Side-Chain Replacements in a Minibinder for an Acyl-CoA Thioester Hydrolase

The target was an acyl-CoA thioester hydrolase sequence from Planctomycetota: MSDSNEQTIALRVRYDECDPMGFVHHSNYLRYFEIGRTEFLRSSGGRYRDVEAAGLFVVVIHIDCRYRASAKYDDEIQVTTRVAKVTAAKIIHEYEIRRDGQLLVEATVTLAVIDSDGRLQRVPESLIQ

The starting design was a 63-residue minibinder: SDEERDRALMREFKNVYQADVYNFSRFEQIANSFPNPKIRESYQLLVMLIMDDPDYDYTMFLQ

The two are predicted to dock like this:
Amino acid sequence: MSDSNEQTIALRVRYDECDPMGFVHHSNYLRYFEIGRTEFLRSSGGRYRDVEAAGLFVVVIHIDCRYRASAKYDDEIQVTTRVAKVTAAKIIHEYEIRRDGQLLVEATVTLAVIDSDGRLQRVPESLIQ
Amino acid sequence: SDEERDRALMREFKNVYQADVYNFSRFEQIANSFPNPKIRESYQLLVMLIMDDPDYDYTMFLQ
């Protein structure tokens, strides 16, 4: 039950993701979230590419992010993606980024689905299975 | 034409949204009135978003 609702992946923090003191630039955490949700969908057998081929496009409409501590160059971090809410119109993901069990960053991201004309579309079942 | 009706309803929706984001019954009335079923469903979904979190700015989904 909980495994179908969340997934954790591991990432290695790269040199070019960091400032001169070796700390991850805050904007790169958004990329880690995207990697996490992409792998989450993949783990359930889906691919965003297939959704896009059907003329549907996932867009981020809101991010709320809290930075508690910074990751450093060459850290191994764990990115957890969890489905917090799904309606016909939106998906809310929650993210945690941890190093050795310590919480570094947490976020809530709201996703909507649009067609190529930018019109809202119903969240397809392929995104919620 | 149905296209002119759709455009008029889009303008009405935008006007109501700008005037009072909490006018949920009016949003539902307009959304259910679109001749084009794809536009109708899109606006019905938009009403769901507005009702769930009316303080968020959904202007990106308006014409």

The target site combined strand residues, including Ile61, His62, Lys85 and Lys90, with loops bearing Ala88, Ala89 and the stretch from Arg119 to Arg122. The binder met it with helix 3 and the following loop. All structures and binding effects here were model predictions, and experiments might show otherwise. Each variant was compared with the parent sequence, meaning the best design up to that point.

Tyr56Arg was predicted to strengthen binding. In the binder's loop, tyrosine had hydrogen-bonded to the backbone of target Ile61 and lain against Ile61 and His62. Arginine kept only the His62 contact, while binder Phe61 gained one with target Ile114. That new nonpolar contact may have helped, although the gain had no clear explanation. This variant became the parent sequence.

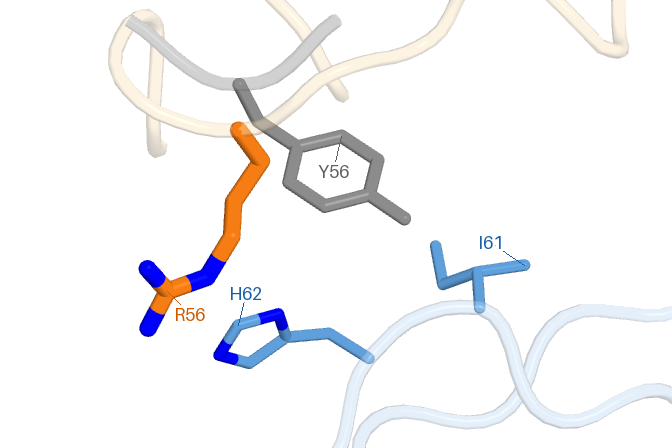
Tyr56Arg beside target Ile61 and His62, with the old side chain gray, the new one orange and target residues blue. Only one of the repeated predictions is pictured each time, with dashes for its possible hydrogen bonds; a bond that most other predictions lack is treated as absent in the text.

With Leu45Ala, predicted affinity fell sharply. From helix 3, leucine had touched target Ala88, Ala89, Leu120, Gln121 and Arg122, whereas alanine reached only Leu120. A lone methyl group probably left the space between the two target loops unfilled.

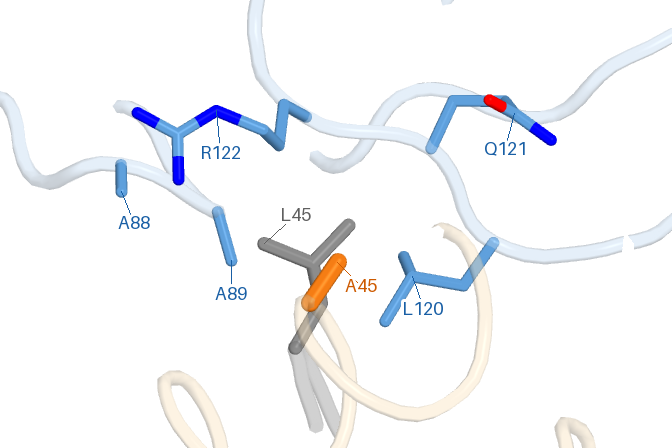
Leu45Ala with target Ala88, Ala89, Leu120, Gln121 and Arg122.

The Ser42Val/Asp52Gln variant showed much poorer predicted binding and could not be placed reliably on the target. In helix 3, Ser42 had hydrogen-bonded to the backbone of target Leu120, and Asp52 had formed salt bridges with target Lys85 and Lys90. Valine lacks the hydroxyl and glutamine the charge, so either could have been responsible.

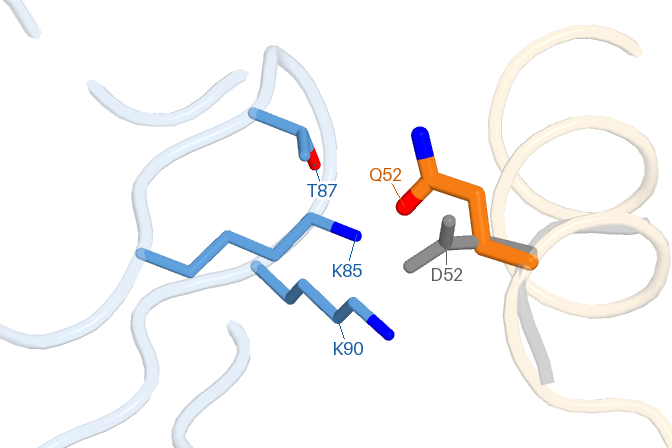
Asp52Gln near target Lys85, Thr87 and Lys90, with the variant superimposed on the earlier design's pose.

For Tyr58Gln, the computed consequence was a loss of affinity. The loop tyrosine had only grazed target Ile61, and glutamine made no lasting contact. So slight a contact hardly explained the result, and the ring may also have supported the binder's own loop.

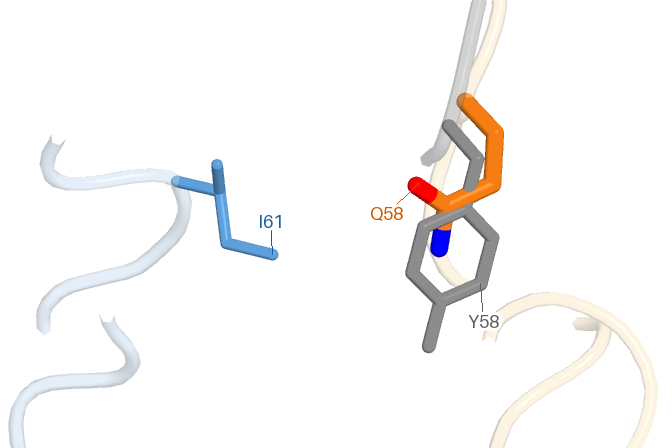
Tyr58Gln near target Ile61.

The Ile39Tyr/Tyr58Lys variant was expected to bind less tightly than the parent sequence. Tyrosine at 39, in helix 3, rested on target Arg119 as isoleucine had. Lysine at 58 lost the faint touch on target Ile61, and binder Asp52 stopped packing against target Lys90. Removing Tyr58 was again a plausible cause, though it was not isolated here.

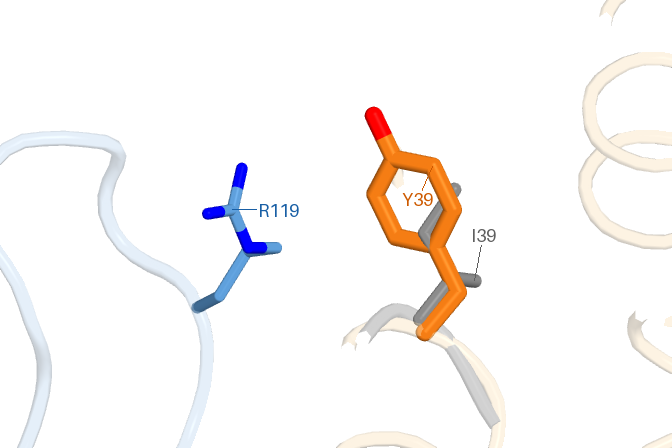
Ile39Tyr beside target Arg119.

Lys38Arg was judged to leave predicted binding about the same. This helix 3 lysine had no persistent partner on the target, and arginine merely brushed target Asp115. The replacement conserved the charge and was not kept.

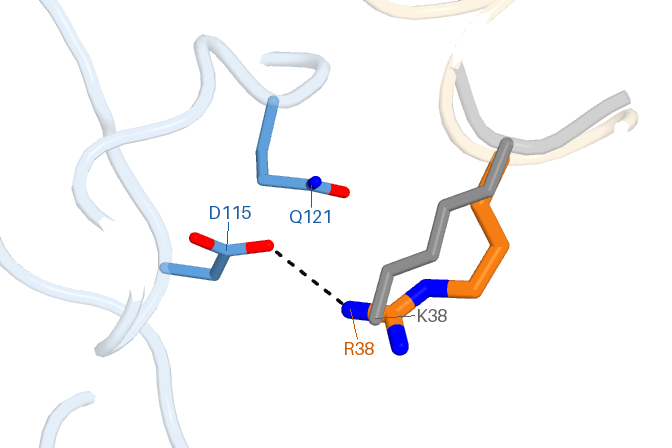
Lys38Arg near target Asp115 and Gln121.

Leu45Phe/Arg56Asn was predicted to weaken binding. Phenylalanine touched the same target residues as leucine, but the salt bridge from binder Glu41 to target Arg122 disappeared. Asparagine traded arginine's packing on target His62 for glancing contact with Ile61 and His62. This variant alone could not separate the two effects.

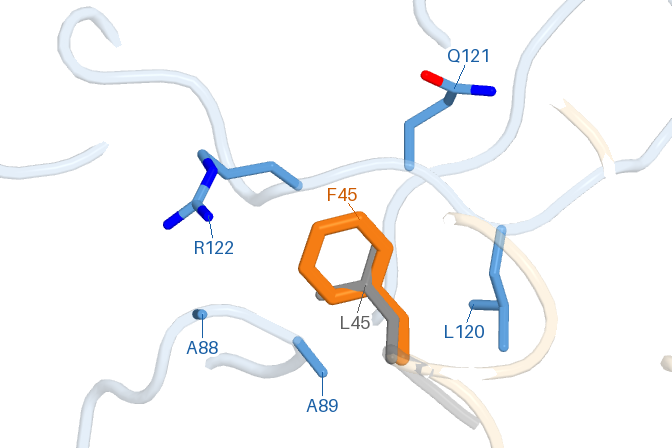
Leu45Phe with target Ala88, Ala89, Leu120, Gln121 and Arg122.

With Leu45Trp/Phe61Ile, computed affinity dropped steeply, and no dependable bound arrangement emerged. Leu45 had bridged the two target loops, while binder Phe61 had covered target Ile61, Ile114 and Leu120. Enlarging one side chain and shrinking the other could have disturbed both nonpolar patches.

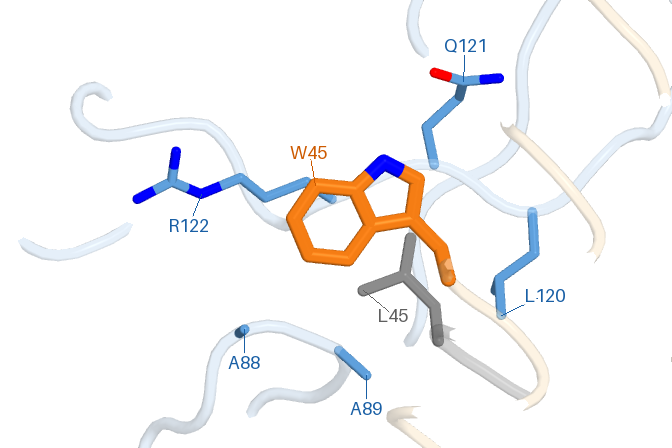
Leu45Trp with target Ala88, Ala89, Leu120, Gln121 and Arg122.

The Met48Leu variant showed essentially unchanged predicted binding. Methionine in helix 3 had lain against target Ala88, which leucine scarcely reached, and binder Asp52 lost its packing on target Lys90. Neither contact appeared decisive, and the parent sequence was retained.

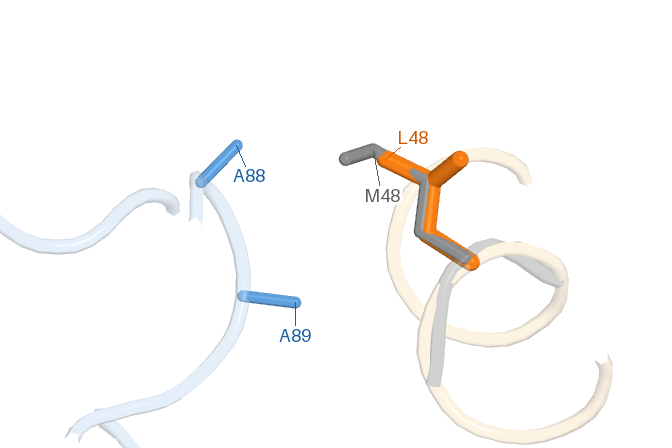
Met48Leu near target Ala88 and Ala89.

For Leu49Ile, the predicted result was weaker association. Leucine in helix 3 had contacted target Ala89, Lys90 and Leu120, but isoleucine kept only Lys90. Packing by binder Met48 and Asp52 also lapsed. Isoleucine branches closer to the backbone, which probably put the same nonpolar volume in a less useful place.

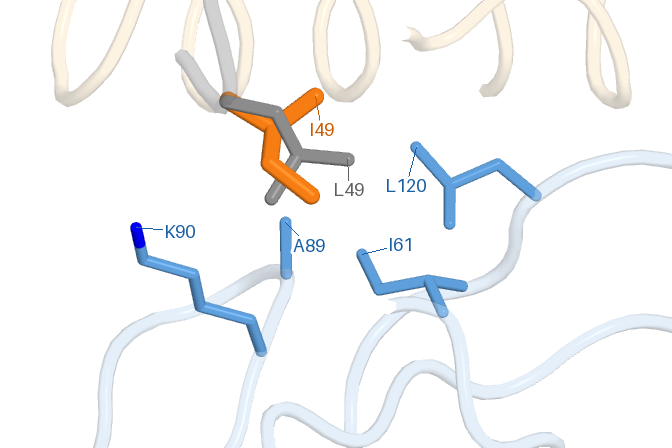
Leu49Ile with target Ile61, Ala89, Lys90 and Leu120.

The Thr59Ser variant was expected to bind much as the parent sequence did. Neither side chain at this binder loop position engaged the target consistently, so removing a methyl group presumably mattered little. It was not carried forward.

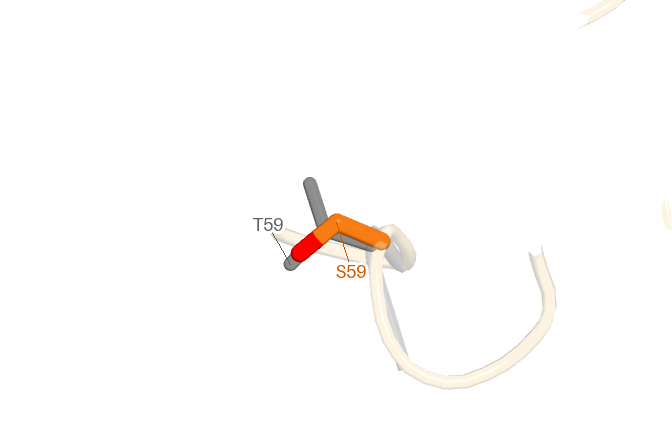
Thr59Ser, with no target residue near enough to draw.

Glu41Leu left the binding prediction roughly level and was also set aside. The helix 3 glutamate had paired with target Arg122, whereas leucine only skimmed Gln121 and Arg122. Binder Leu46 gained contact with target Leu120 as binder Phe61 lost target Ile114. The salt bridge seemed dispensable, perhaps because water competes well for exposed charges.

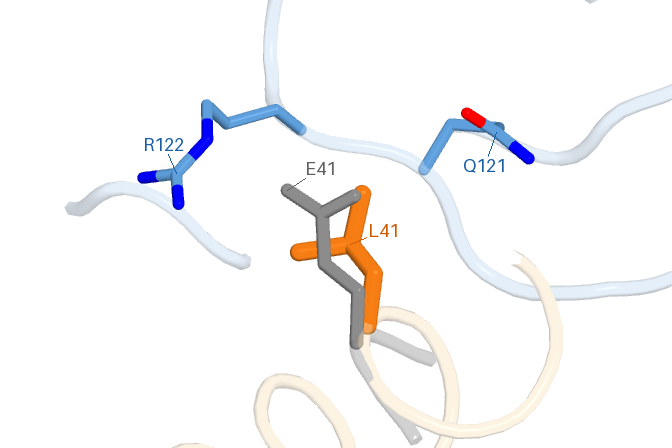
Glu41Leu beside target Gln121 and Arg122.

Leu45Phe alone was predicted to weaken binding greatly. The ring kept leucine's contacts except target Ala88, and the Glu41 salt bridge broke again. Since Glu41Leu had been tolerated, a poor fit of the broad, rigid ring was the likelier cause. Phenylalanine could thus account for the earlier Leu45Phe/Arg56Asn loss without any harm from asparagine.

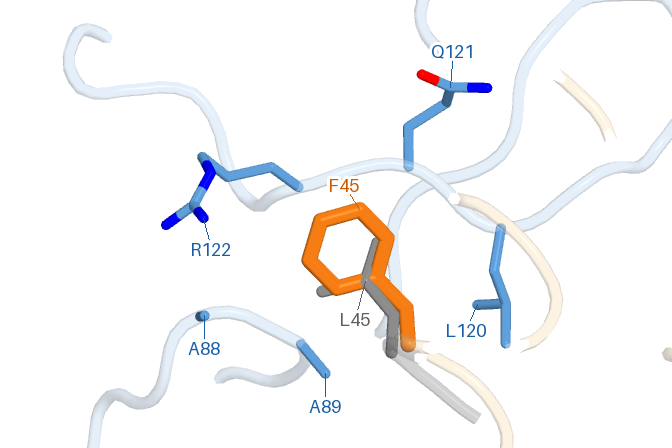
Leu45Phe as a single replacement, with target Ala88, Ala89, Leu120, Gln121 and Arg122.

With Met10Glu/Ser42Glu, predicted affinity rose. Met10, in helix 1, had hardly reached target Arg119, but glutamate formed a salt bridge with it. Glu42 gave up serine's hydrogen bond to the target backbone, lay along Arg119 and Leu120, and made a second salt bridge to Arg119. Binder Gln63 also packed against that arginine and hydrogen-bonded to it. Complementing its positive charge probably drove the gain, though neither glutamate was tested alone. Both entered the parent sequence.

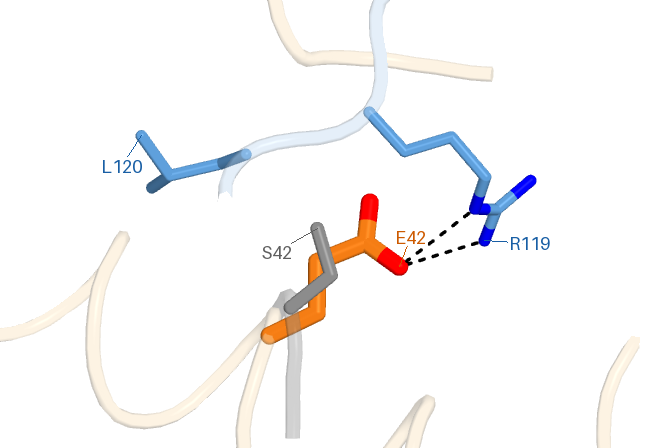
Ser42Glu beside target Arg119 and Leu120.

The Tyr43Leu/Arg56Ala variant showed far poorer computed binding. Tyr43, in helix 3, had lightly touched target Arg119, and Arg56 had rested on target His62. Neither new side chain held a target contact, and binder Gln63 no longer packed on Arg119. Both regions lost coverage, so neither replacement could be singled out.

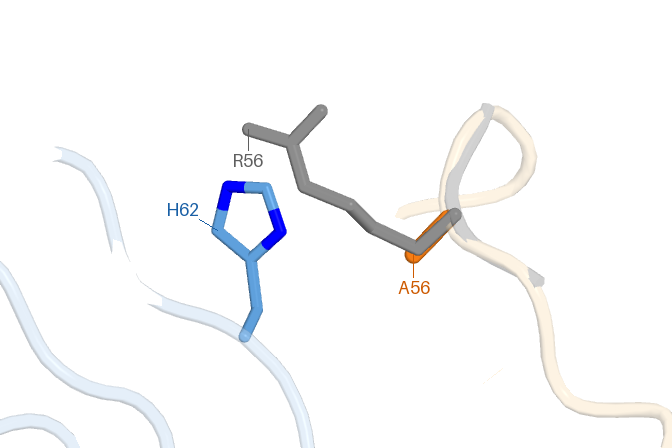
Arg56Ala near target His62.

For Leu45Trp alone, the modelled consequence was a severe loss. Where leucine had nestled between the target loops, tryptophan yielded no reliable complex. The indole was probably too bulky, and it sufficed to explain the earlier Leu45Trp/Phe61Ile result, leaving the effect of Phe61Ile unknown.

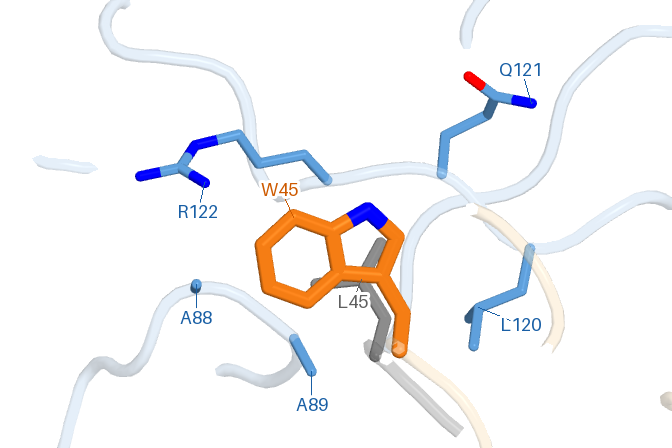
Leu45Trp as a single replacement, with target Ala88, Ala89, Leu120, Gln121 and Arg122.

The Arg56Ile variant was expected to bind more tightly than the parent sequence. Isoleucine kept the contact with target His62 and added Thr110, while binder Tyr58 settled against target Ile61. Binder Gln63 lost its hydrogen bond to target Arg119. A compact nonpolar side chain apparently suited this strand surface better than arginine or the original tyrosine, and it was carried forward.

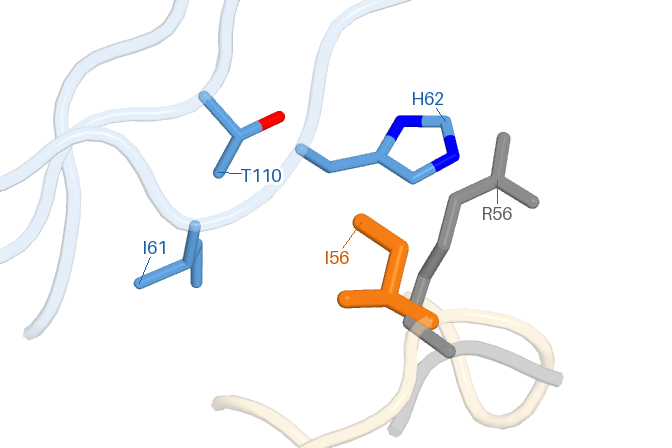
Arg56Ile with target Ile61, His62 and Thr110.

Val21Pro made no appreciable difference to predicted binding. Neither residue in this binder loop had a steady target contact. Binder Gln63 regained its hydrogen bond to target Arg119 and Ile56 lost target Thr110, changes that may have offset each other. The replacement was not retained.

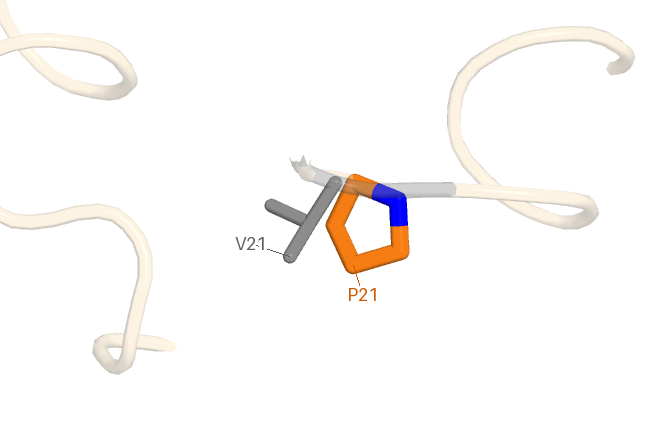
Val21Pro, with no target residue within drawing range.

The best design carried Met10Glu/Ser42Glu/Tyr56Ile. Its interface was modelled with confidence, and it was predicted to bind far better than the starting design.

Its sequence was: SDEERDRALEREFKNVYQADVYNFSRFEQIANSFPNPKIREEYQLLVMLIMDDPDIDYTMFLQ

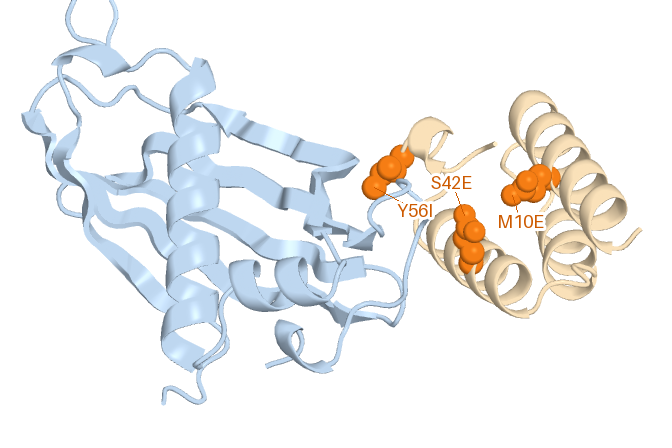
The final complex, with the target pale blue, the binder pale orange and side chains differing from the start as orange spheres.

The predictions favored a closely fitted nonpolar center on helix 3. Binder position 45 called for leucine between the target loops, with alanine apparently too small and phenylalanine and tryptophan too large. Position 49 preferred leucine to isoleucine against target Ala89, Lys90 and Leu120. In the binder's loop, the predictions favored isoleucine at 56, facing target His62 and Thr110, and tyrosine at 58, beside target Ile61. Binder Phe61 covered target Ile61, Ile114 and Leu120, although its importance was not tested separately.

Around this center, the predictions favored acidic side chains facing the target's basic ones: Glu10 and Glu42 together at Arg119 and, less certainly, Asp52 at Lys85 and Lys90. Binder positions 21, 38, 41, 48 and 59 tolerated the replacements tried. The changes to avoid were resizing Leu45, reshaping Leu49, exchanging Tyr58 for a flexible polar residue, and the pairs Ser42Val/Asp52Gln and Tyr43Leu/Arg56Ala.